Editing a nanobody against a Bacteroidota HNH domain-containing protein

The target was an HNH domain-containing protein from Bacteroidota, possibly a single domain of it: MSISTEVKRKLWASSGGYCGKPDCHADLFPFFESGEITNIEELAHIIGQRENGPRGKNNLPISQRDEFENIILLCPTCHTTIDKNPQLFPNDTIKQWKKNHVESIKNLFHAPKFDSRKEAAKYLRLLFAENKAIFDKYGPYSENAKTKPMETEFMWEKLSIQKLLPNNRKIESTVEQNQELLRDNEFGLFIEFKLHRAGFEYNKISGDVNSTVPTFPIDFENIFQ

The starting binder was a nanobody (VHH) of 120 residues: QVQLQESGGGLVQAGGSLRLSCAASGSSISRYYMDWDRQAPGKQRELVATITRLGWIYYADSVKGRFTISRDNAKNTVYLQMNSLKPEDTAVYYCNAGKRDDDGSVENYWGQGTQVTVSS

The site was mostly helical and centred on target residues P149 to E157, where the nonpolar P149, M150, F154 and W156 lay among glutamates. The binder's CDR2 covered much of this stretch and reached the target loop at G139 and P140. Y33 of CDR1 touched target M150, while CDR3 met target F154, K8 and W12. Residues are numbered sequentially along each chain, not by an antibody scheme.

All structures and binding effects here were computed, and confirming them would take experiments. Each mutant was built on and compared with the baseline, the best design up to that point.

Introducing T52R into the binder greatly decreased its predicted affinity. In CDR2, T52 had packed against target P149, M150 and E153 and formed a hydrogen bond with E153. Arginine might seem a natural partner for that glutamate, but the mutant could not be placed on the target with confidence. Its long side chain probably did not fit a space that suited threonine.

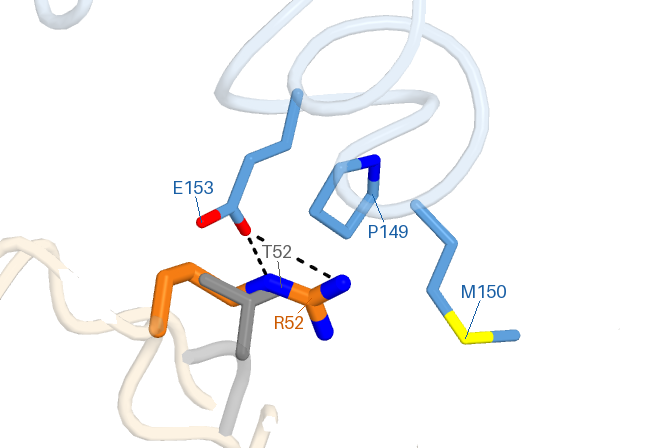
T52R near target P149, M150 and E153, with the old side chain in gray, the new one in orange and target residues in blue. These views use one predicted model apiece and draw its polar contacts as dashes; the text goes by what most predictions agree on, which may be fewer bonds.

The computed effect of R100N on binding was unfavorable. R100, in CDR3, had rested against target F154, and no reliable binding mode emerged with asparagine. Arginine's long chain and flat tip can both lie against an aromatic ring, so the shorter residue may have lacked the reach.

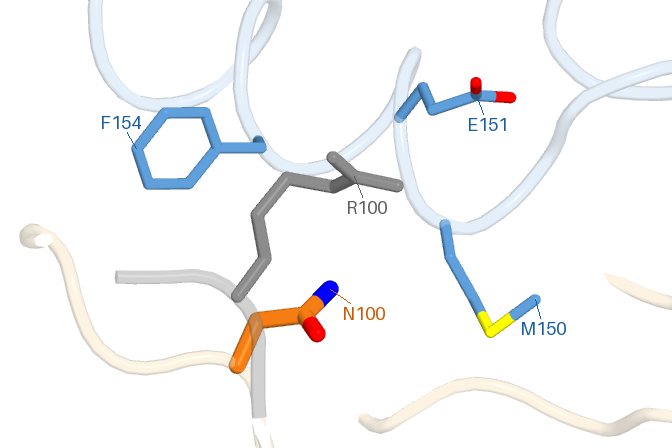
R100N shown with target M150, E151 and F154.

The L54D mutant was expected to bind far more weakly than the baseline. L54 of CDR2 had packed against target E153 and E157, with its backbone hydrogen-bonded to E153. The mutant's position on the target was uncertain, but aspartate would have put a negative charge beside those glutamates, making repulsion a likely cause.

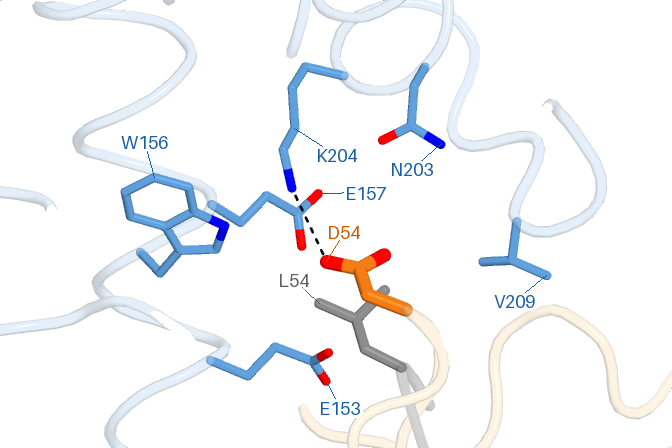
L54D among target residues including E153, W156 and E157.

The modelled interaction between the target and the T52D mutant suffered badly, and again no dependable complex was obtained. Aspartate is close to threonine in size, but it lacks the methyl group for packing on target P149 and M150 and cannot normally donate a hydrogen bond to E153. With both charges disfavored, position 52 appeared to need a small, neutral side chain.

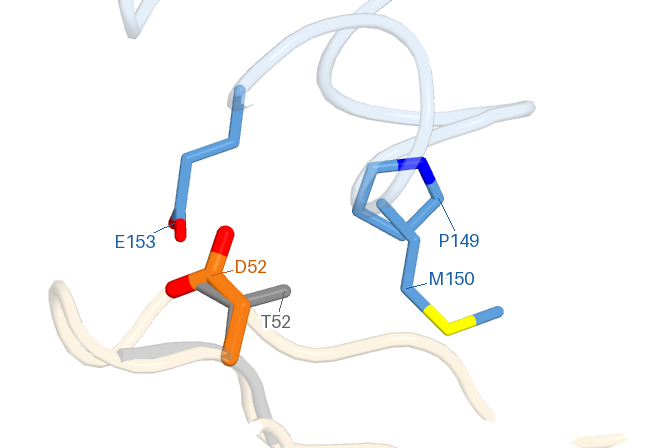
T52D, laid onto the baseline's pose, with target P149, M150 and E153.

Incorporating T50K sharply reduced predicted affinity. T50, in CDR2, had lain against target M150, whereas the lysine mutant found no convincing fit. A charged amine pressed against methionine would lose water without gaining a partner, which may explain the loss.

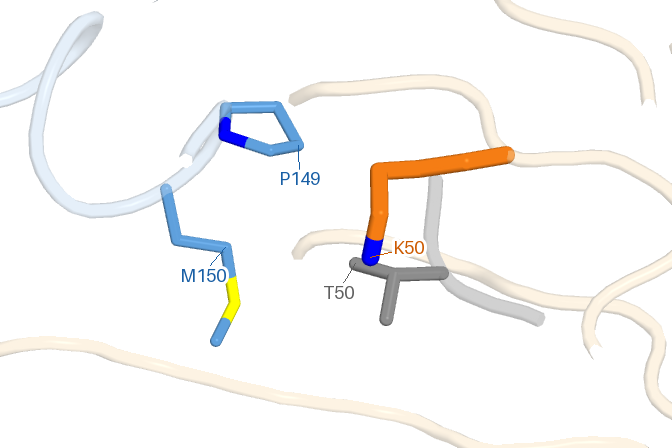
T50K beside target P149 and M150.

Introducing W56N caused a large drop in computed affinity. W56 of CDR2 had made the binder's broadest contact, spanning target G139, P140, A145, P149, T152, E153 and W156. The mutant's contacts could not be trusted, but a small polar amide would presumably leave most of this largely nonpolar surface uncovered.

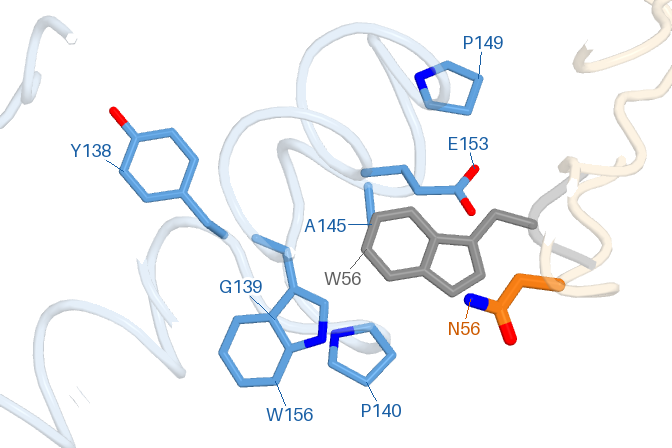
W56N with target residues including P140, A145, P149 and W156.

The predicted effect of W56Q was strongly unfavorable, and its binding mode also remained unresolved. Glutamine reaches one carbon further than asparagine, yet offers nothing like tryptophan's flat double ring. The target surface around P140 and P149 seemed to require breadth as well as length.

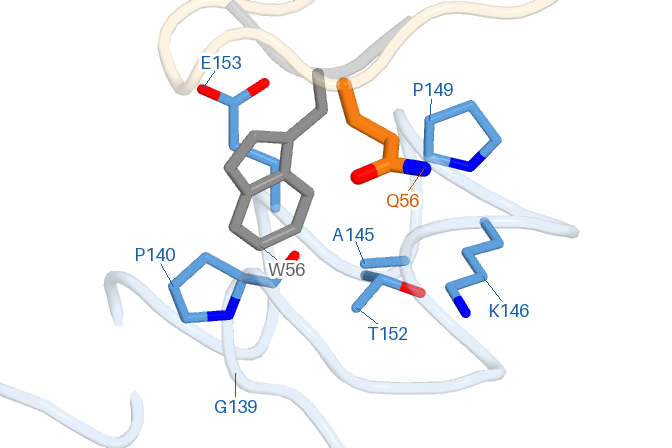
W56Q with target residues including P140, A145, P149 and T152.

The Y58K mutant was expected to bind more strongly than the baseline. In CDR2, Y58 had packed only on target P149. K58 kept that contact, added packing on T147 and formed a hydrogen bond with the T147 backbone. Lysine probably suited this spot because its carbon chain could lie along the proline while its amine reached a backbone carbonyl. Y58K was carried into the baseline.

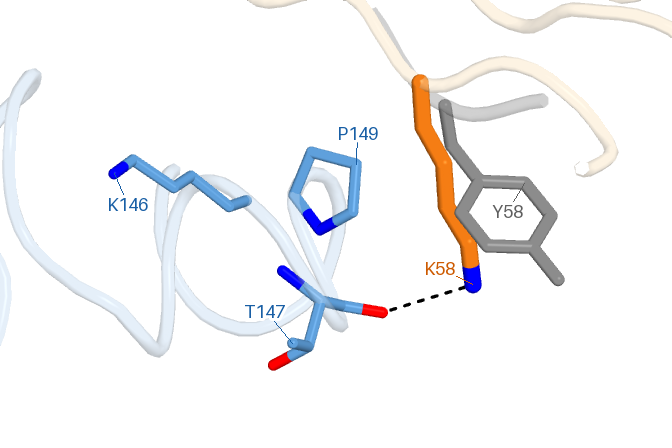
Y58K alongside target K146, T147 and P149.

The modelled interaction suffered with R53N. R53 of CDR2 had formed a salt bridge with target E157, hydrogen-bonded to the G207 backbone and packed on V209, though it also sat near the like charge of target R9. N53 only grazed E153 and V209. Losing arginine's contacts apparently cost more than relieving the repulsion saved, and R53 stayed.

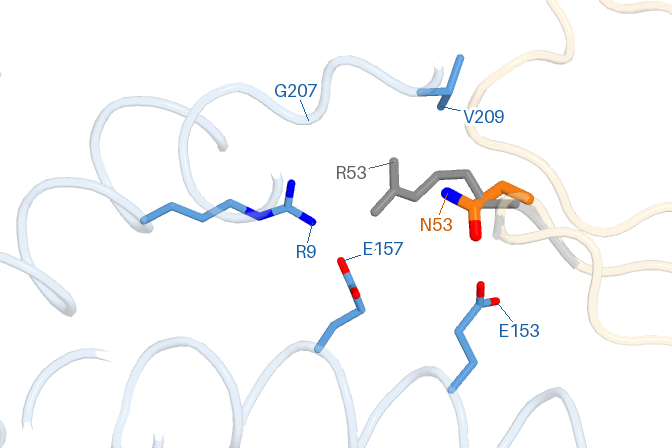
R53N with target R9, E153, E157, G207 and V209.

Incorporating T50I+K99E boosted predicted affinity. I50 packed on target M150 as threonine had, and position 99 in CDR3 made no consistent target contact before or after. Isoleucine keeps threonine's branched shape with a fully nonpolar surface, a plausible match for methionine and consistent with the poor result for lysine. However, the contacts did not explain the gain, and neither edit was tested alone. Both joined the baseline.

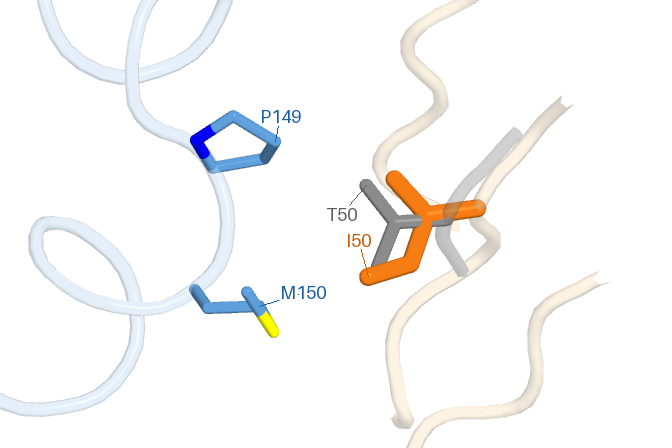
T50I next to target P149 and M150.

Introducing Y33G increased computed affinity. Y33 of CDR1 had packed on target M150, which glycine hardly reached. Elsewhere in the binder, I50 gained contact with target P149, and R100 gained packing and a salt bridge with target E151. Removing the bulky ring may have let these residues settle closer, a reminder that a side chain can touch the target and still hinder its neighbors. Y33G was carried forward.

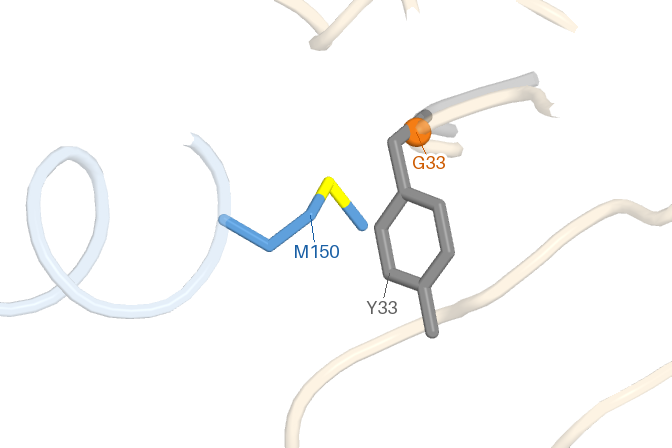
Y33G near target M150.

The predicted effect of W56H+R100K was strongly unfavorable, and the mutant had no trustworthy placement. Histidine kept an aromatic ring, but a smaller, more polar one than the tryptophan that spanned target P140 to W156. Lysine kept the charge but lacked the flat tip of R100, which by then packed on target M150, E151 and F154 and paired with E151. Either edit could have caused the loss, so both original residues stayed.

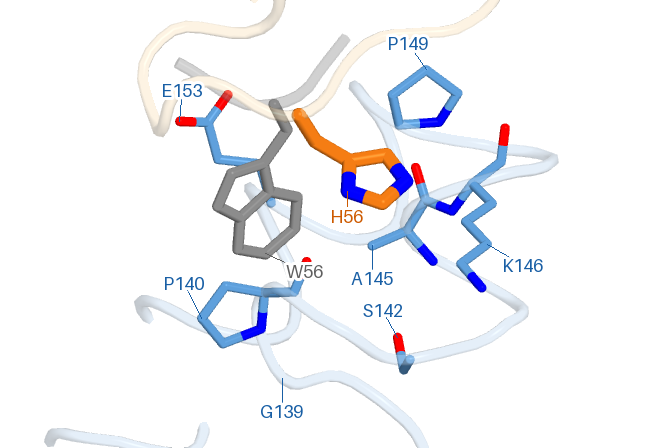
W56H with target residues including P140, A145, P149 and E153.

The D102A mutant was expected to bind about as well as the baseline. D102 of CDR3 had packed on target K8 and formed a salt bridge with it, while A102 only brushed N39, F154 and K158. That salt bridge apparently added little overall, as is common when water competes for both charges. With no clear gain, D102 was retained.

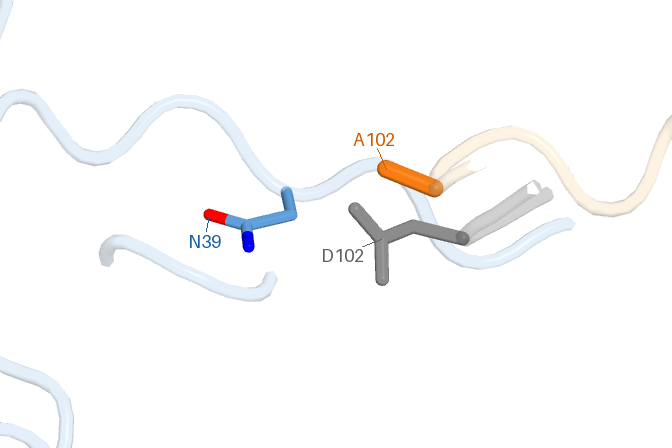
D102A near target N39, with the earlier binder laid onto the mutant's pose.

The modelled interaction suffered greatly with L54I+R100E. I54 kept the backbone hydrogen bond and packing with target E153, but touched V209 instead of E157. E100 still packed on target F154 and formed a salt bridge with K158, yet lost M150 and E151. Binder V106 gained contact with F154, while I50 lost M150. Reversing the charge near E151 may have shifted the binder off that methionine, although the altered shape at position 54 could also have contributed. Neither edit was kept.

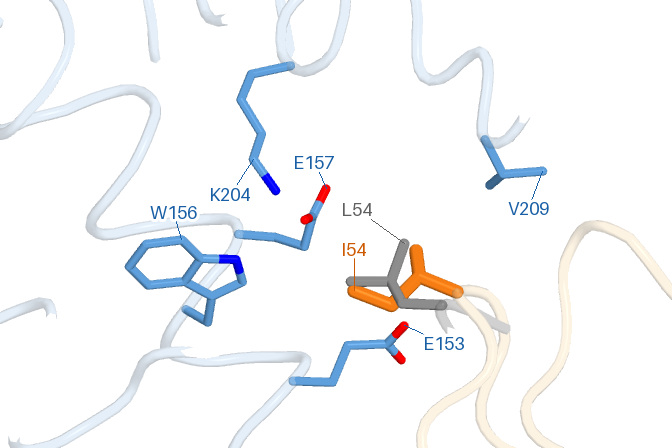
L54I among target residues including E153, E157 and V209.

The best design overall carried Y33G+T50I+Y58K+K99E and was predicted to bind far better than the starting nanobody, with moderate confidence in its modelled interface: QVQLQESGGGLVQAGGSLRLSCAASGSSISRYGMDWDRQAPGKQRELVAIITRLGWIKYADSVKGRFTISRDNAKNTVYLQMNSLKPEDTAVYYCNAGERDDDGSVENYWGQGTQVTVSS

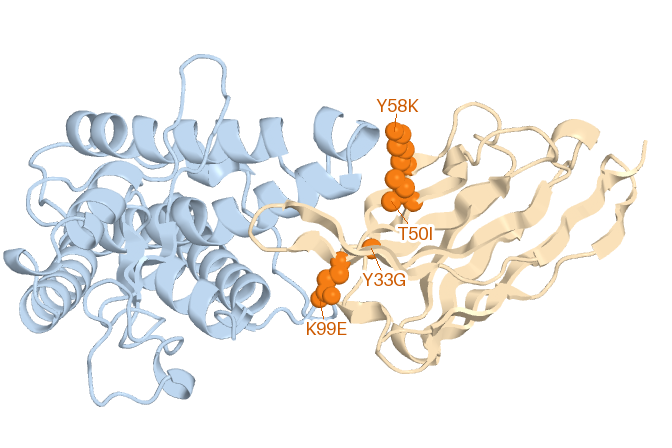
The whole final complex, with the target in pale blue, the binder in pale orange and side chains that differ from the start as orange spheres.

For this target, the predictions favored an interface carried by CDR2 and supported by R100 of CDR3. Binder position 56 called for tryptophan's broad ring against target P140, P149 and W156, and position 52 for a small, neutral hydrogen-bond donor to E153. Leucine was the best residue tried at 54, beside target E153 and E157. Arginine was preferred at 53, paired with target E157, and at 100, reaching M150, E151 and F154. Lysine at 58 suited the target's T147 backbone, and glycine at 33 seemed to make room around M150. Isoleucine at 50 fitted against P149 and M150, though its benefit was seen only together with K99E. The salt bridge from binder D102 appeared dispensable.

The predictions argued against either charge at 52, lysine at 50, aspartate at 54, smaller polar residues at 56 and asparagine in place of R53 or R100. They favored a snug, uncharged fit over target P149 and M150, with long, positively charged side chains reaching the glutamates and backbone around that patch.